# Designing a minibinder against a Clostridiaceae nucleotidyl transferase domain

The target was a polymerase nucleotidyl transferase domain-containing protein from Clostridiaceae, possibly a single domain of it.

Target sequence: MKLLNDLKLNKIDNLISLAVFGSYGTKYWREGNSDIDILVLIIKRYDIMDEINLEEIILPILKKFFNYENIHLTFLNMSDYDNRLAKQYLDSKNKLIIDEFKEIDFRLYVNKYLRENEWLIRKTREDSKLLEDINGSRL

Starting minibinder, 65 residues: DYLEEAIRDYLKRKRKEGFEKVTESDVEFIIYLFEEFGKEKGDVELRNELRDFLREVLRALKERQ

Folding the sequences together gives this model.
Amino acid sequence: MKLLNDLKLNKIDNLISLAVFGSYGTKYWREGNSDIDILVLIIKRYDIMDEINLEEIILPILKKFFNYENIHLTFLNMSDYDNRLAKQYLDSKNKLIIDEFKEIDFRLYVNKYLRENEWLIRKTREDSKLLEDINGSRL
Amino acid sequence: DYLEEAIRDYLKRKRKEGFEKVTESDVEFIIYLFEEFGKEKGDVELRNELRDFLREVLRALKERQ
């Protein structure tokens, strides 16, 4: 298993960090079949062509580093702190941090959002489970 | 919500038809969709689906030249 923190990557404008998520490094990852899924945390959203251009810069570097072709990049920016992928970023244990201040800010926003919405998230799960129990094939 | 589902159906259709049949008008429409959803919070997955699709289209066009 390769650790992103061992990758030497020059500072790139707008790029905060890279984080492995998904199955890589777990027992569910299958070499040759599975992708290596990487979150690309950026400060602010680019136009689509600027995102493609950034991918064209970093993807070859990652393929060489991992010695693996099937790498998928998912872009996330500072304003996406309330998206479900922001939690996966927070939980990732395999990161390369490039802009330390911005990365800390992002994690603080994500943690704040999760704390402030803990009740609603829990209530939503309880209601979904109740609906499953009512609507399921319990006949 | 319903707009996101329509966009995903559009992309699914274009994938089934093959990237060689994607026109300049389709590319411009995809760029427009990406920019419009950039103004909406919470559409991270769809933004990435649009980017992935356009990247594959541009790669296919480059290989034909």

The site on the target included a helix bearing nonpolar I48, M49 and I52 beside acidic E51 and E55, a strand from H72 to N77, and charged loops around R45 and D80.

Every structure and binding outcome here came from prediction, and nothing was measured. At each step, a script mutated the parent sequence, meaning the best binder so far. The starting design had no reliably predicted position on the target.

## 1. D1S+I7V

In a word, the prediction for D1S+I7V was better. The binder now took a defined position, although neither S1 at its terminus nor V7 in helix 1 touched the target consistently, so contacts did not explain the gain. The variant became the parent sequence.

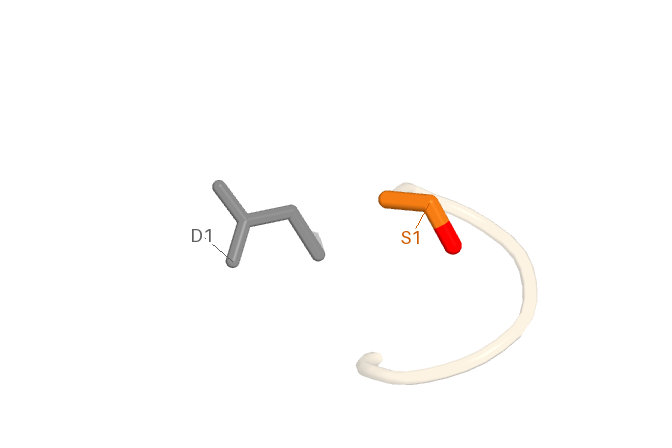
D1S, with the old side chain gray and the new one orange; target residues, blue in other close-ups, are too distant to appear. Each close-up shows one of several predicted models, with close polar atoms joined by dashes; the text follows the consensus of the predictions, so the two can differ.

## 2. R47G

The verdict on R47G was destabilizing for predicted binding. Binder R47, in helix 3, had formed a salt bridge with target D80 while lying near the like charge of target R45. Glycine made no lasting contact. Losing the bridge, and perhaps helix stability, apparently outweighed any relief from repulsion. The mutation was dropped.

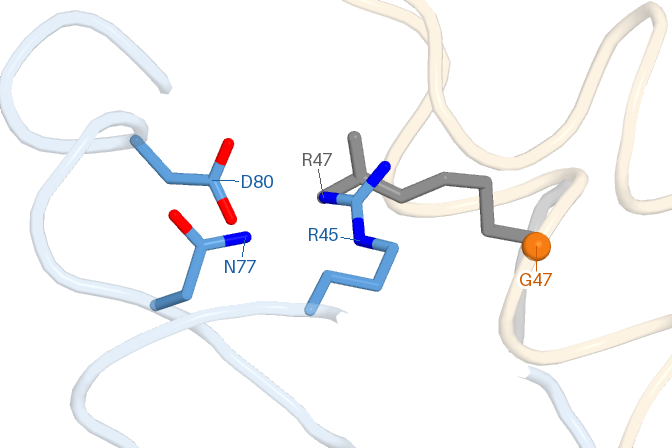
R47G with target R45, N77 and D80.

## 3. I31Q+R51W

The model said I31Q+R51W greatly weakened the interface, leaving no reliable placement. Binder I31, in helix 2, had only grazed target I48. Binder R51, in helix 3, had rested against target I48, E51 and F75, formed salt bridges with E51 and E55, and hydrogen-bonded to the L73 backbone. Tryptophan cannot pair with those acids, making R51W the likelier cause, though it was not isolated. Neither mutation was kept.

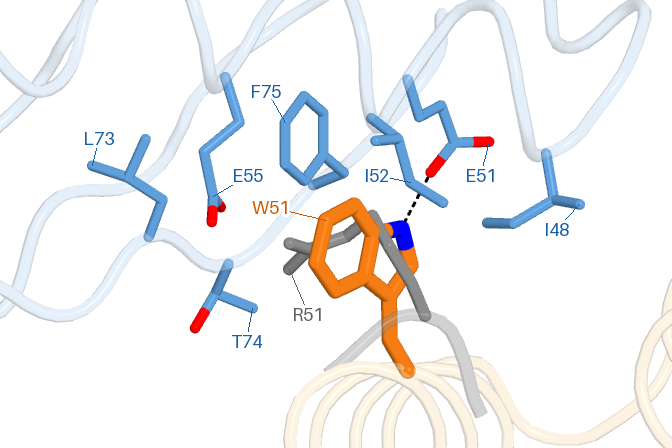
R51W with target I48, E51, E55, L73 and F75.

## 4. F37Y+R47G+R51E

When F37Y+R47G+R51E was modeled, the complex was strongly destabilized, and its geometry became uncertain. Binder F37, in helix 2, had merely brushed target R45. R47G had already hurt alone, and R51E would face target E51 and E55 with a like charge. Repulsion plausibly compounded the lost salt bridges. The parent sequence stood.

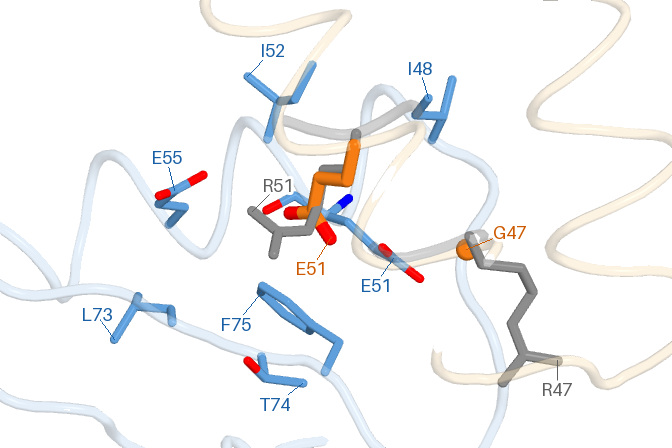
R51E and R47G, superimposed on the earlier design's pose, with target I48, E51, E55 and F75.

## 5. E4D+I31K+R55K

Against the parent sequence, E4D+I31K+R55K won on predicted affinity. Binder position 31 exchanged a glancing contact with target I48 for packing against M49. In helix 3, binder K55 preserved the packing and salt bridge with target E55 and also reached I52. Lysine's flexible hydrocarbon stem may suit these nonpolar neighbors. Binder position 4, in helix 1, stayed out of contact. All three mutations were carried forward, their individual effects unresolved.

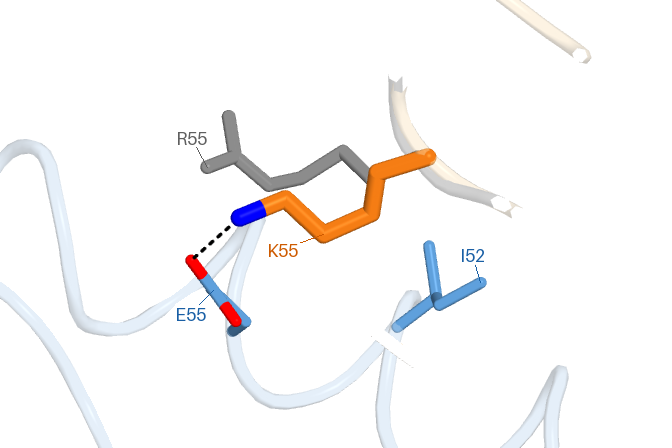
R55K with target I52 and E55.

## 6. K41R

K41R was expected to leave the complex about as stable as before. In this binder loop, arginine kept lysine's salt bridge with target D82 and added a hydrogen bond to the target S79 backbone. Either positive side chain seemed sufficient, and the parent sequence retained lysine.

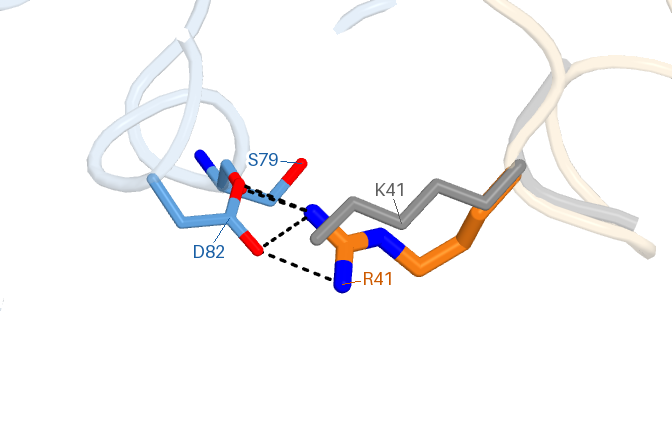
K41R with target S79 and D82.

## 7. E35A

Summed up in a word, the computed outcome of E35A was better. Binder E35, in helix 2, had skimmed target R45, Y46 and D47, whereas alanine only brushed R45. No new contact explained the gain, but alanine favors helices, and removing an acid near target D47 may have helped. E35A was kept.

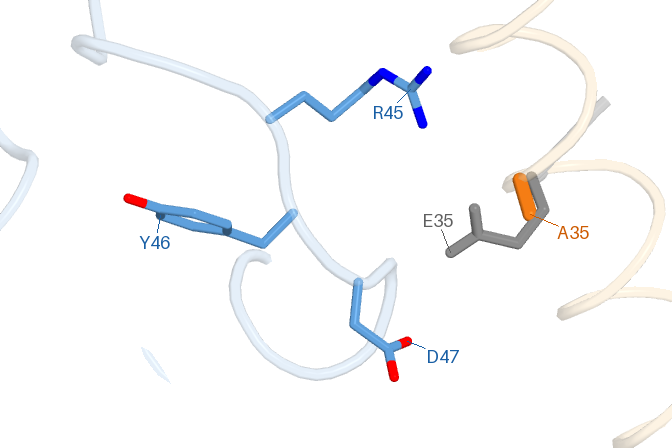
E35A with target R45, Y46 and D47.

## 8. F34V+L54V

For F34V+L54V, the verdict was strongly destabilizing for predicted binding. Binder F34, in helix 2, had covered target R45, D47, I48 and E51, with a backbone hydrogen bond to R45; valine reached only I48. In helix 3, binder position 54 kept target I52 but lost I48. Binder R47 switched its salt bridge from target D80 to E51, while binder K31 and N48 lost packing. The shorter side chains probably underfilled the interface, and both were rejected.

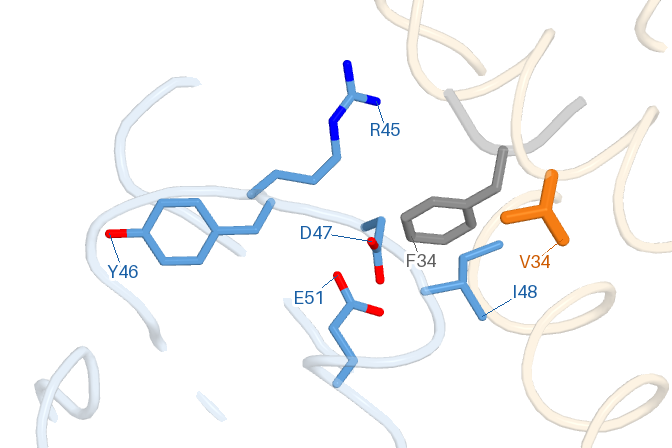
F34V with target R45, Y46, D47, I48 and E51.

## 9. N48Y

According to the model, N48Y severely weakened the interface, and no dependable arrangement remained. Binder N48, in helix 3, had nestled against target T74 and F75 and hydrogen-bonded to the F75 backbone. A compact amide suits a strand's exposed backbone, where tyrosine was probably too large. Asparagine stayed.

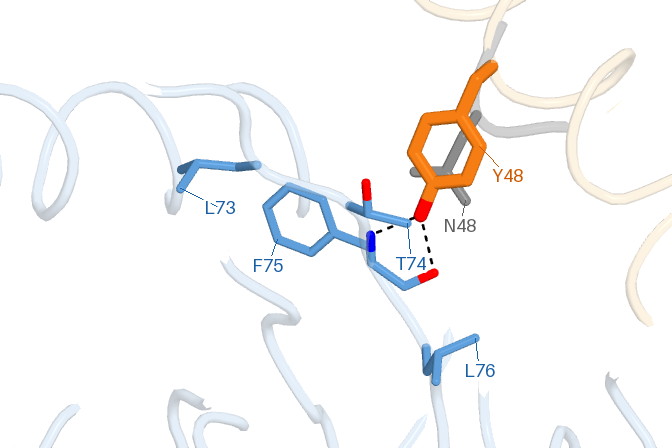
N48Y with target L73, T74, F75 and L76.

## 10. L54W

Modeling L54W gave a greatly destabilized complex. Binder L54 had fitted against target I48 and I52, and tryptophan reached M49 as well. However, binder K31 and L58 lost their packing with target M49, and binder N48 its packing with target F75. The large ring seemed to displace useful neighbors, and it was discarded.

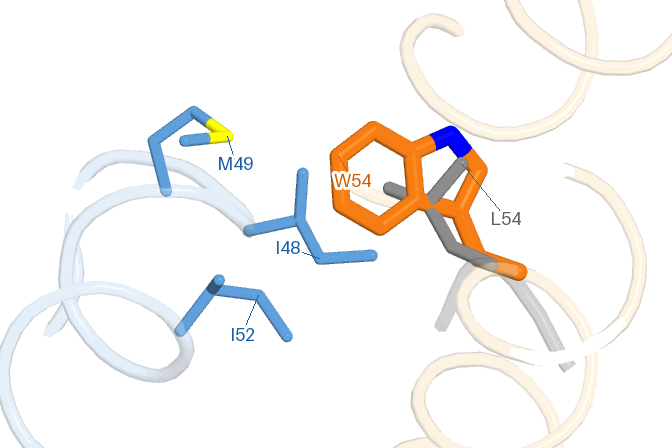
L54W with target I48, M49 and I52.

## 11. V44I

Against the parent sequence, V44I lost heavily on predicted affinity. Binder V44, in helix 3, had sat against target D80 and N83; with isoleucine, the binder could not be placed reliably. Such sensitivity to one extra carbon suggested a tight space. Valine was retained.

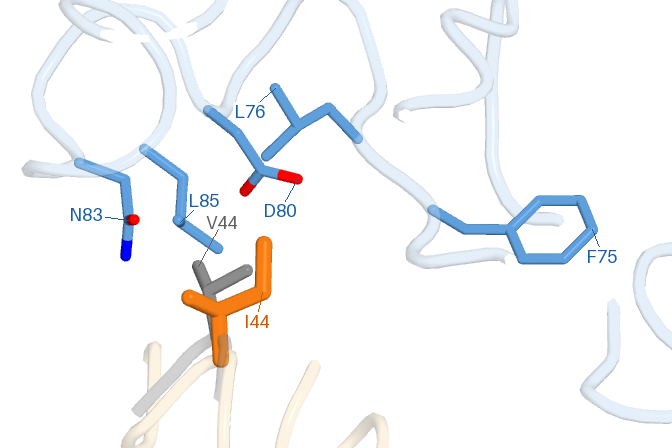
V44I with target F75, L76, D80, N83 and L85.

## 12. F34H+E45Q+R51W

F34H+E45Q+R51W was expected to weaken the complex drastically, and it yielded no trustworthy binding mode. Binder E45, in helix 3, had formed a salt bridge with target R84 and leaned on L85. The mutations removed the charges at binder positions 45 and 51 and made the ring at 34 more polar. Any of these could have contributed, and none was kept.

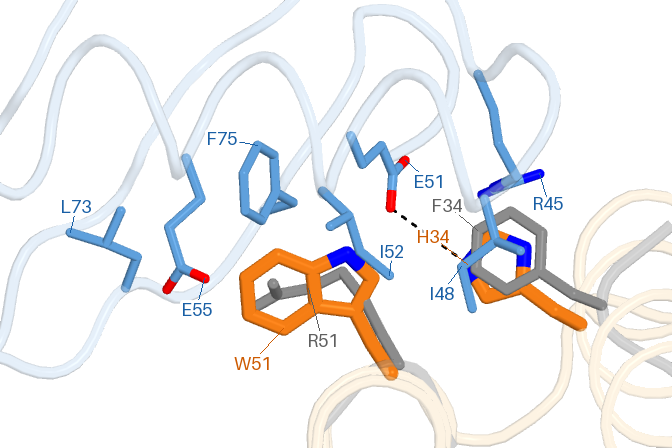
R51W and F34H with target R45, I48, E51, E55 and F75.

## 13. A35Y+V44Y+K55Y

In short, the prediction for A35Y+V44Y+K55Y was far worse, with no settled position on the target. Tyrosine at binder position 55 could not keep the salt bridge with target E55, and at 35 it added bulk near target R45. Crowding at binder position 44 was also plausible, given V44I. The parent sequence was unchanged.

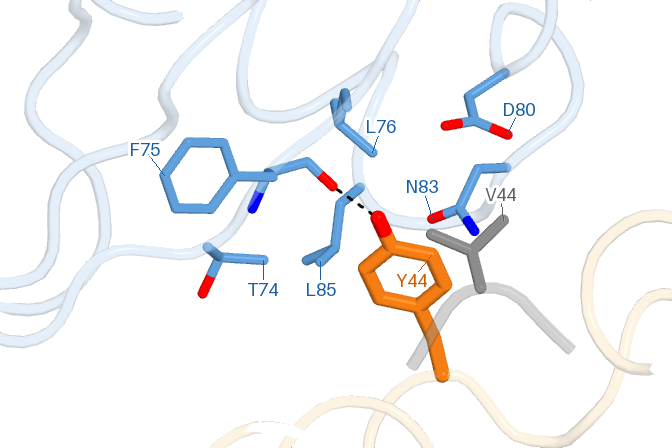
V44Y with target F75, L76, D80, N83 and L85.

## 14. L50I

The change L50I was judged destabilizing for predicted binding. At this helix 3 position, both side chains only grazed target I48. Elsewhere, binder K31 gained packing with target I48, but binder F34 lost it with target D47 and E51. Isoleucine's branch near the backbone may have shifted the neighboring helix. Leucine stayed.

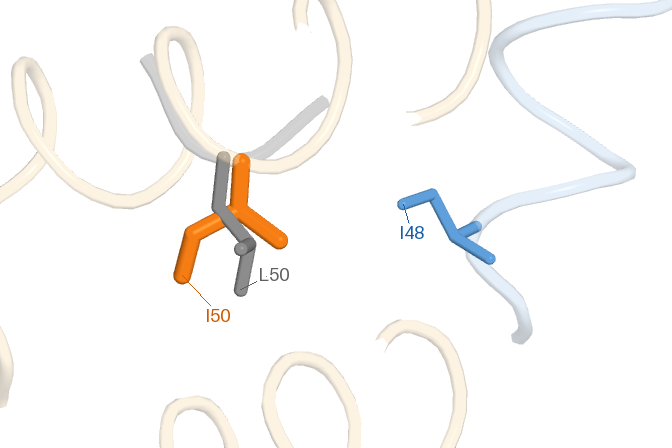
L50I with target I48.

## 15. K16A+S25E+K55R

The model indicated that K16A+S25E+K55R weakened the interface. Binder positions 16 and 25, in helices 1 and 2, had no persistent target contact before or after. Binder R55 held target E55 but gave up I52. This echoed step 5 in suggesting a preference for lysine, although neither step isolated it. The variant was dropped.

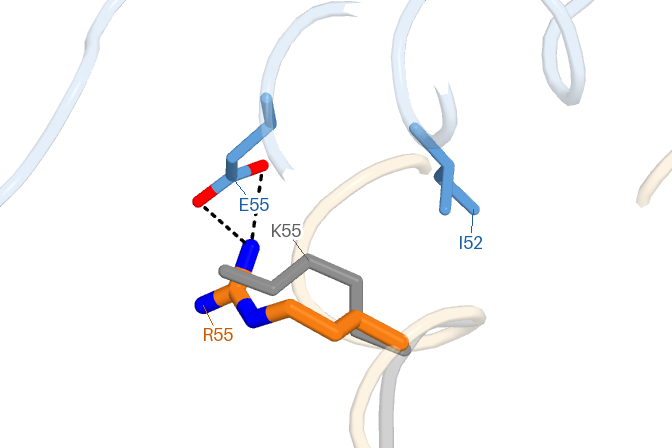
K55R with target I52 and E55.

## 16. G38V

When G38V was modeled, the complex was stabilized. Binder G38, in helix 2, had scarcely reached target R45, whereas valine packed against target K44 and Y46. Binder F34 exchanged its contacts with target R45 for packing with Y46, binder K31 gained target I48, and binder R47 no longer lay near target R45. Added nonpolar contact and reduced repulsion probably both helped. G38V was kept.

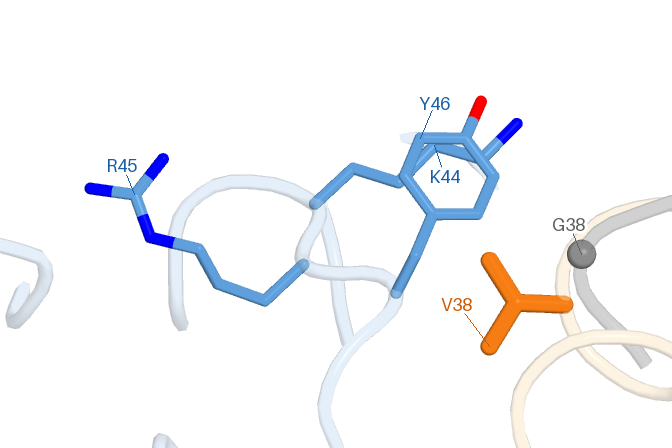
G38V with target K44, R45 and Y46.

## What this target wants from a binder

The best design overall carried D1S+E4D+I7V+I31K+E35A+G38V+R55K. Its interface was confidently modeled, and its predicted binding was far better than at the start.

Final sequence: SYLDEAVRDYLKRKRKEGFEKVTESDVEFIKYLFAEFVKEKGDVELRNELRDFLKEVLRALKERQ

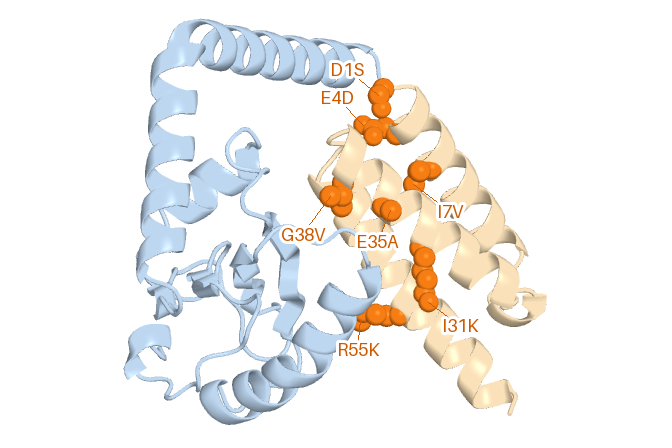
The final complex, with the target pale blue, the binder pale orange and side chains that differ from the start as orange spheres.

The predictions favored an interface carried by binder helices 2 and 3. Against the target helix, they favored leucine at binder position 54, supported by binder L58 and lysines at 31 and 55. Toward the loop around target Y46, they favored phenylalanine at binder position 34, a small alanine at 35 and a nonpolar valine at 38. Compact residues suited binder positions 44 and 48: valine for fit and asparagine for bonding to the target strand.

The favored charges complemented the target's: binder R51 with target E51 and E55, binder K55 with target E55, binder R47 with target D80, lysine or arginine at binder position 41 with target D82, and binder E45 with target R84.

Within the binder, the predictions argued against extra bulk at 44, 48 or 54, glycine at 47 and isoleucine at 50. They also disfavored replacing F34 or R51, although that evidence came only from combined mutations.